The starting design is a 79-residue minibinder whose first helix lies across a β-sheet of its target, a DUF3467 domain-containing protein from a Gemmatimonadota bacterium. Structures and binding changes alike are computed, and none has been confirmed by measurement.

Target: MKKENKADGLDEATLGGYTEVHERPPAFEGSDGFPYTVSVEIETSKDLEAPYIVYLVFPRWASTGLGITGHLQTPILYREKTREQAEIAISMLKLSDIKLLLEEGIASDHDD

Starting binder: MKFKNLKELRRHWLFLKVMVKMYAIKYGLEDNPEFQEAYKKLEELREKINKAEEKDLEELEKEVIELRKIVYRLLAPYQ

This is the structural model for those sequences.
């Protein structure tokens, strides 16, 4: 359909706002020189008080953009009581914070 | 053994699942039945992997390797 912009009242600086406007996940250039996209993962856990956990996965694409060569994973970012609460929490995450999480993952990958 | 522990197995399983998801988005294949089936099979393995102990590693390895073959065959035209 058509492209959205900030004039629609959506905060494109958040994951939710960006995804709604652009209808695709955001992409980042990592400090390692590779392009990454981001995937939201929501799972259930055994914690009866907050059974929904949320984390991110960053697929690493080849420099050509053809093919995924690896991935990075964050720690659990949110633990929520309902799936809706988990989705709201991750949707409000700022893209600048997601970039920092990506960089933490890149740094950790090198310490193996 | 292809995987030395459950952490390595889980990492590879997640990689396969994310690959299918990201290629489906990139090439507009979210409604393609082969992509949907591959993703479904990978997602069905989640609970088994999350509940597994190291003694289950050999069985899970066989399941993940079989899914890896399916995924790589599915993605080959796009690589």

The binder's Leu14, Phe15, Val18, Met19, Met22 and Tyr23 cover a largely nonpolar target surface including Tyr55, Val57, Pro59, Trp61 and Ile68. Its Arg10, Lys17 and, from the second helix, Arg46 pair with target Glu41 or Glu43. Each step makes swaps in the parent sequence, the best binder so far.

## Step 1

Q: With Lys17 to Asp and Glu47 to Ala, is the binder predicted to bind more tightly?

A: No, much more weakly, and no reliable pose emerges. Asp would put negative charge beside target Glu41, where Lys17 forms a salt bridge. That is the likelier culprit, since Glu47 only grazes target Thr44. The parent stays.

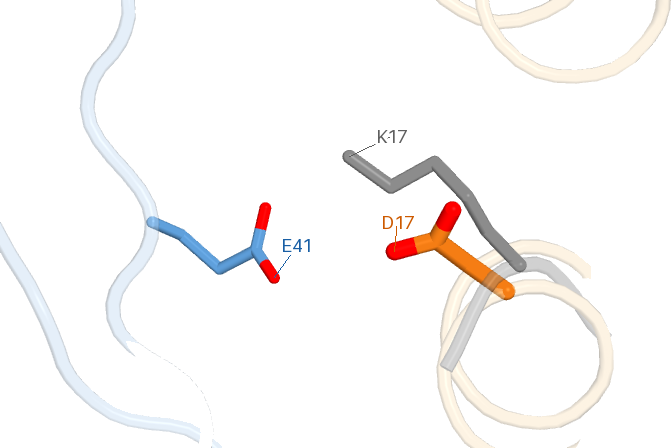
Lys17 to Asp, overlaid on the earlier pose near Glu41, with the old side chain gray, the new orange and target residues blue. Throughout, dashed lines are the polar contacts of just the one model drawn; a bond that most other predictions lack is treated as absent in the text.

## Step 2

Q: How do Trp13 to Arg and Gln79 to Asn change predicted binding?

A: They boost it, and both are kept. The contacts do not explain why: position 13 has no steady partner either way, Asn79 merely brushes target Leu66 and Gly67, and Arg10 and Arg46 lose their bridges to target Glu43.

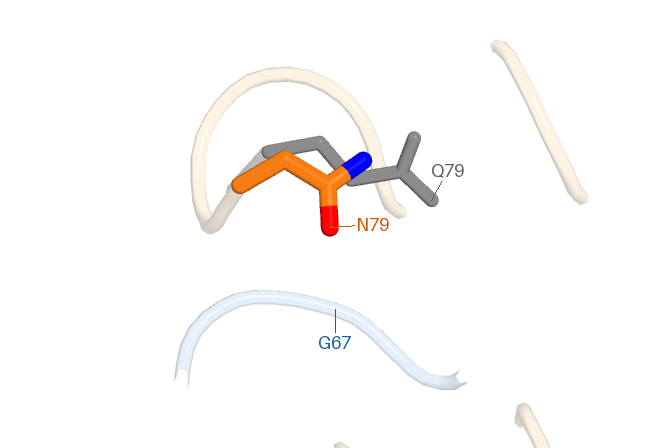
Gln79 to Asn, with target Gly67.

## Step 3

Q: Does Met19 to Gln make a weaker binder?

A: Not weaker; it is predicted to be stronger, and Gln19 is kept. Both residues rest on target Ile68. Gln may preserve that packing while suiting a partly exposed site better.

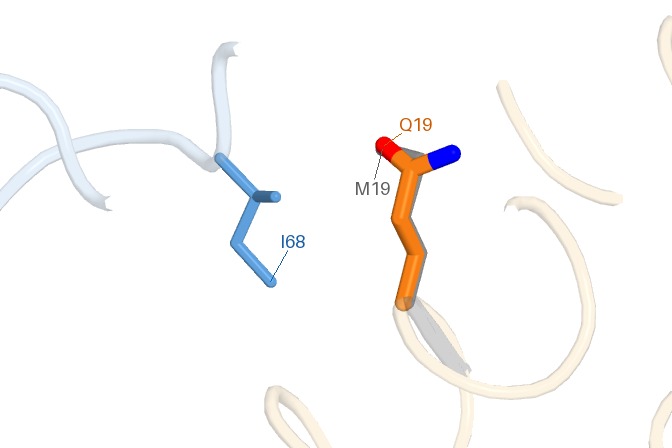
Met19 to Gln, with target Ile68.

## Step 4

Q: Does Phe15 to Tyr tighten binding?

A: No; predicted binding is far weaker, so the parent stands. Tyr keeps the ring's packing on target Ile68, Gly70 and His71 and adds hydrogen bonds to the Ile68 and Gly70 backbone. These contacts leave the drop unexplained.

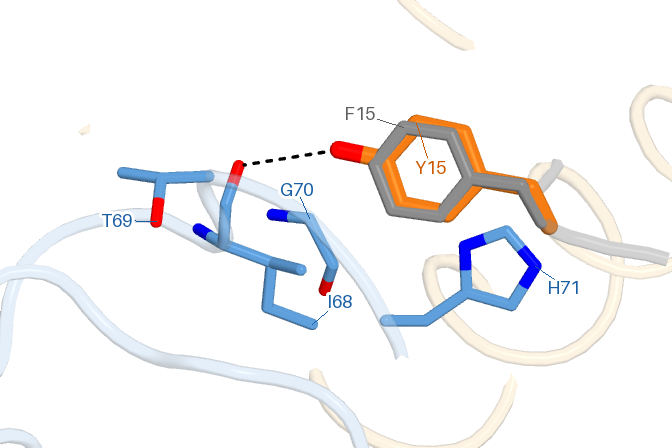
Phe15 to Tyr, with target Ile68, Thr69, Gly70 and His71.

## Step 5

Q: What do Leu14 to Thr and Asn50 to Leu do to binding?

A: They boost it in the model, and both carry forward. The smaller Thr14 keeps target Tyr55 but gives up Glu41 and Val57. Leu50 packs against target Ser45 and Lys46, where the parent's Asn has no steady contact. Binder Arg13 and Lys17 also gain bridges to target Glu43. Neither swap can be credited alone.

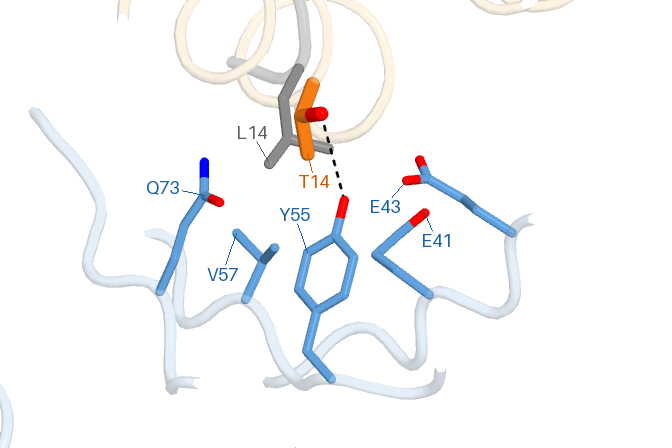
Leu14 to Thr, with target Glu41, Glu43, Tyr55, Val57 and Gln73.

## Step 6

Q: Do Phe15 to Tyr and Met22 to His weaken the binder?

A: Yes, predicted binding falls sharply, and both are dropped. The binder docks differently. Tyr15 moves to target Thr74, Pro75 and Leu101, while His22 meets Tyr78, Glu80 and Ala89, abandoning Met22's site on Ser39, Pro59, Trp61 and Ile68.

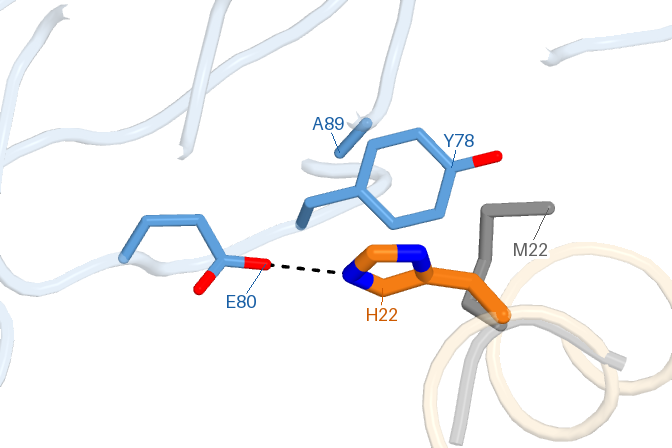
Met22 to His, with the old binder overlaid on the new pose, near target Tyr78, Glu80 and Ala89.

## Step 7

Q: With Met22 to His and Lys40 to Asn, is binding tighter than the parent's?

A: No; it is computed to be far weaker, with no dependable pose, and neither is kept. Binder Lys40 has no steady target contact, so suspicion falls on losing Met22's packing.

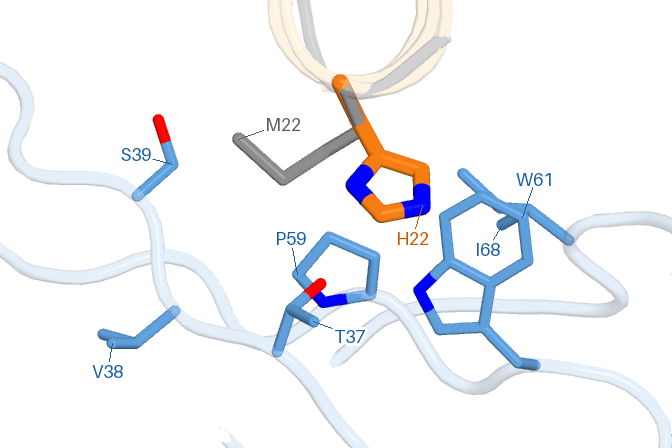
Met22 to His, overlaid on the earlier pose, with target Ser39, Pro59, Trp61 and Ile68.

## Step 8

Q: How does Lys21 to Leu change binding?

A: It badly erodes predicted binding and leaves the placement uncertain, so Lys stays. Lys21 hydrogen-bonds to target Ser39 and the Val40 backbone and pairs with Glu41. Leu's hydrocarbon side chain can do none of this, which probably explains the loss.

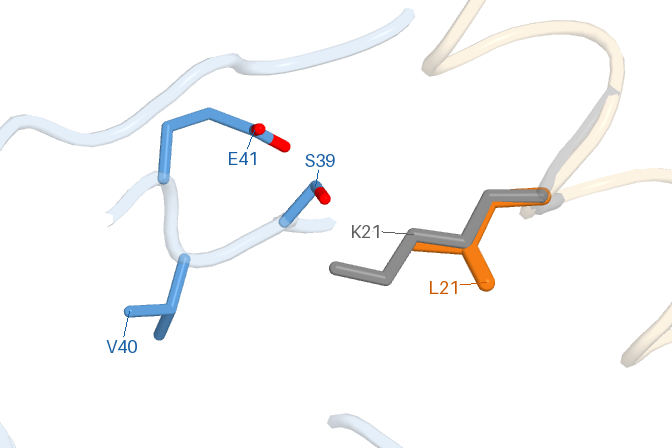
Lys21 to Leu, overlaid on the earlier pose, with target Ser39, Val40 and Glu41.

## Step 9

Q: Would Phe15 to His with Val18 to Thr make a weaker binder?

A: Yes, far weaker by prediction, with no convincing pose; the parent remains. Phe15 covers target Ile68, Gly70 and His71, while Val18 sits on Ser39, Val57 and Pro59. Both replacements are more polar, and either could make burial at these sites costly.

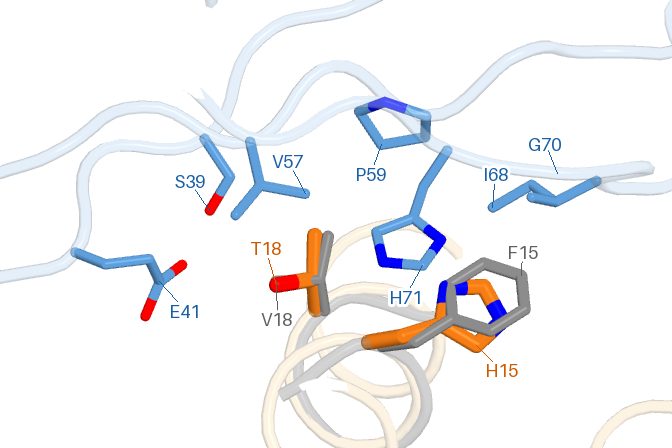
Val18 to Thr and Phe15 to His, overlaid on the earlier pose, with target Val57, Pro59, Ile68, Gly70 and His71.

## Step 10

Q: Does Met22 to His alone give tighter binding?

A: No; modelled binding is much weaker, without a trustworthy pose, and Met stays. This swap could therefore account for steps 6 and 7. Flexible, nonpolar Met plausibly fits among target Pro59, Trp61 and Ile68 as a rigid, polar ring cannot.

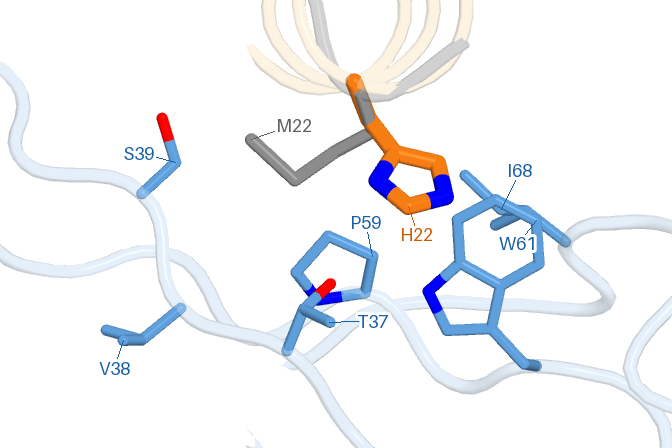
Met22 to His, overlaid on the earlier pose, with target Ser39, Pro59, Trp61 and Ile68.

## Step 11

Q: What is the effect of Phe15 to Tyr with Arg46 to Thr?

A: Predicted binding improves, and both join the parent sequence. Tyr15 retains the ring's packing and hydrogen-bonds to the target's Gly70 backbone. Thr46 gives up Arg's contacts with target Glu43 and Thr44, but binder Arg10 regains its Glu43 bridge. Binder Val18 and Met22 also reach target Glu41 and Pro25, respectively. Given step 4, Tyr15's value seems to depend on context, here including Thr14, Thr46 and Leu50.

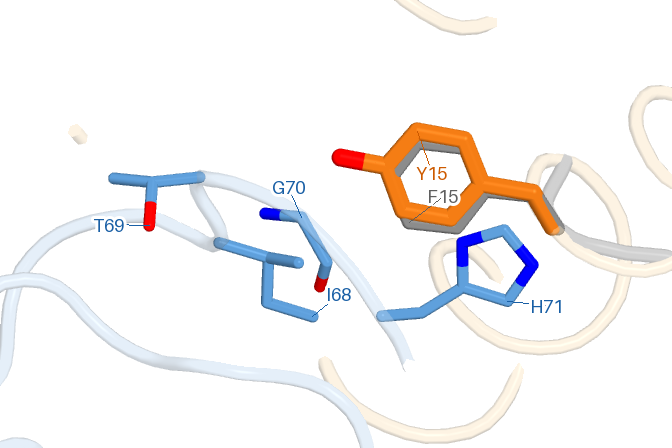
Phe15 to Tyr, with target Ile68, Thr69, Gly70 and His71.

## Step 12

Q: Do Lys26 to His and Thr46 to Arg leave a weaker binder?

A: Yes, the predicted loss is large, and both are discarded. His26 still touches target Trp61 but lacks Lys's hydrogen bond to the Gly65 backbone. Arg46 engages target Glu43 and Thr44 again, while binder Lys17 loses its bridge to Glu43 and Lys21 its bridge to Glu41. Either swap may be responsible.

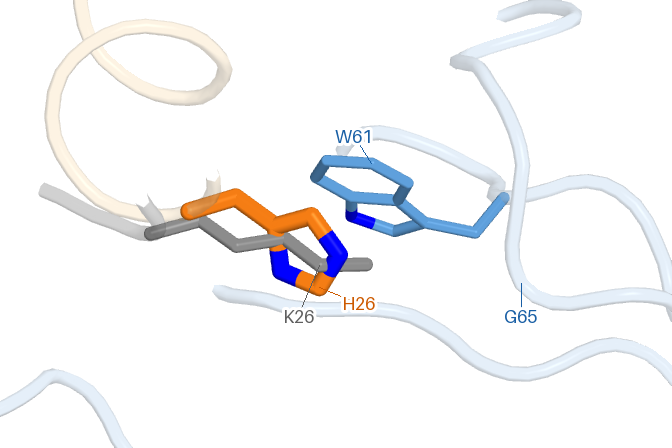
Lys26 to His, with target Trp61 and Gly65.

## Step 13

Q: With Lys17 to Arg and Glu47 to Lys, is binding tighter?

A: No; it is expected to be far weaker, with no settled pose, so the parent holds. Lys17 bridges target Glu41 and Glu43, and Glu47 now hydrogen-bonds to target Thr44. Arg keeps the charge but may fit poorly, or the charge reversal at 47 may do the harm.

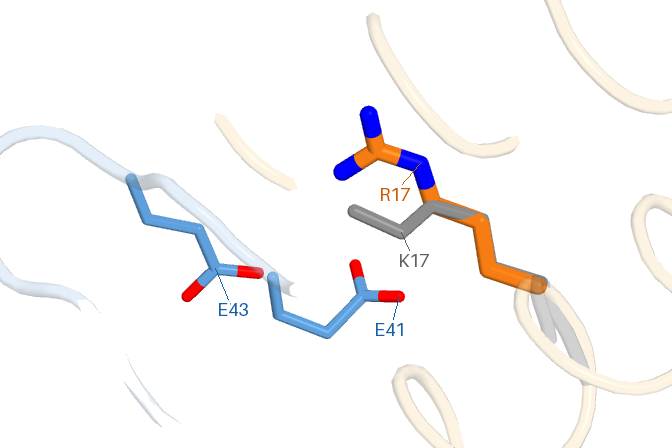
Lys17 to Arg, overlaid on the earlier pose, with target Glu41 and Glu43.

## Step 14

Q: How do His12 to Glu and Thr46 to Arg affect binding?

A: They erode it severely in the prediction, no credible pose is found, and neither is retained. Neither position steadily touches the target in the parent, so contacts give no clear explanation.

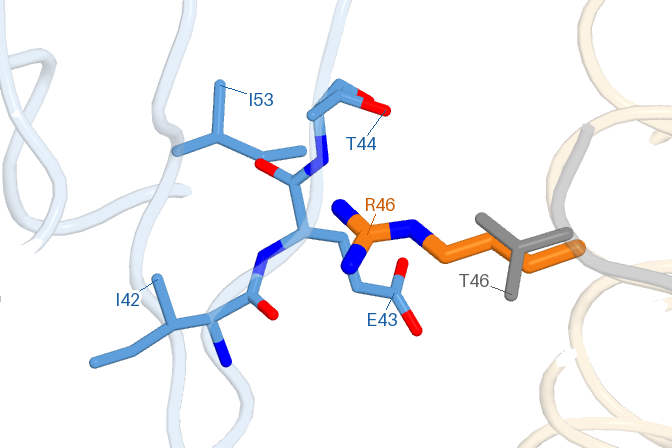
Thr46 to Arg, overlaid on the earlier pose, with target Ile42, Glu43, Thr44 and Ile53.

## Step 15

Q: Is the binder weaker after Arg11 to Tyr?

A: Yes, much weaker as computed, so Arg stays. Tyr packs on target His71 and Gln73, but the backbone hydrogen bond to Gln73 disappears. Binder Thr14 also loses its hydrogen bond to target Tyr55, Met22 its contact with Pro25, and Leu50 its contact with Lys46. The ring may shift how the whole binder sits.

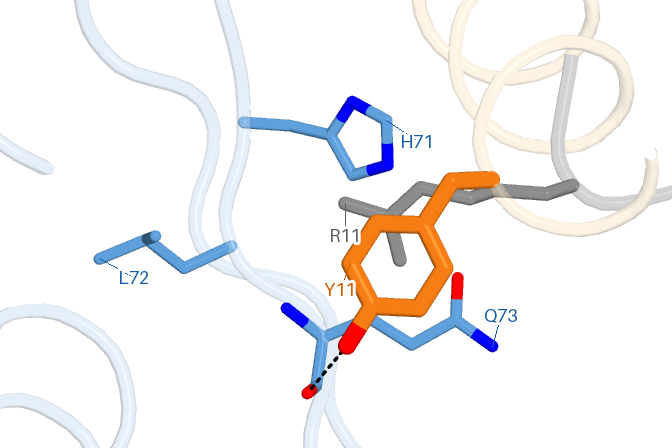
Arg11 to Tyr, with target His71, Leu72 and Gln73.

## Step 16

Q: Do Met1 to Gly and Thr46 to Arg tighten binding?

A: No; predicted binding is far weaker, and the parent is unchanged. Position 1 has no steady contact either way. Arg46 bonds to target Glu43 and Thr44, while binder Arg10 loses Glu43, Thr14 its hydrogen bond to Tyr55, and Leu50 its packing on Ser45. Arg46 may compete with the first helix for Glu43, though its return is never tested alone.

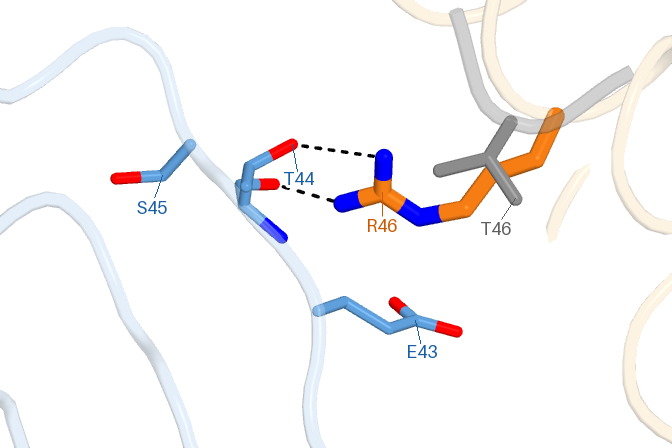
Thr46 to Arg, with target Glu43, Thr44 and Ser45.

## What the target wants

The best design comes from step 11 and is predicted to bind far better than the start, with a confidently modelled interface. It carries Arg13, Thr14, Tyr15, Gln19, Thr46, Leu50 and Asn79.

Final binder: MKFKNLKELRRHRTYLKVQVKMYAIKYGLEDNPEFQEAYKKLEELTEKILKAEEKDLEELEKEVIELRKIVYRLLAPYN

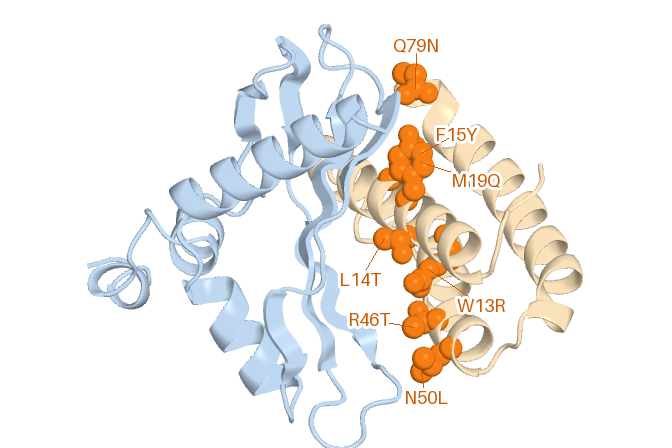
The final complex, with the target pale blue, the binder pale orange and side chains that differ from the start as orange spheres.

The predictions favor a first helix with a nonpolar center: Val18, Met22 and Tyr23 over target Val57, Pro59, Trp61 and Ile68, and a six-membered aromatic ring at 15 over Gly70 and His71. Alongside, they favor positive Arg10, Arg13, Lys17 and Lys21 facing target Glu41 and Glu43. The edges suit Arg11 at target His71 and Gln73, Thr14 at Tyr55, Gln19 at Ile68, Lys26 at Trp61 and Gly65, and Leu50 at Ser45 and Lys46.

The clearest swaps to avoid are His at 22, Leu at 21 and Tyr at 11. Evidence from paired swaps also cautions against replacing Lys17 or Lys26, making 18 polar, putting His at 15, or restoring Arg46 once Tyr15 is present. Added hydrogen bonds do not guarantee better predicted binding, so each swap needs judging against the whole interface.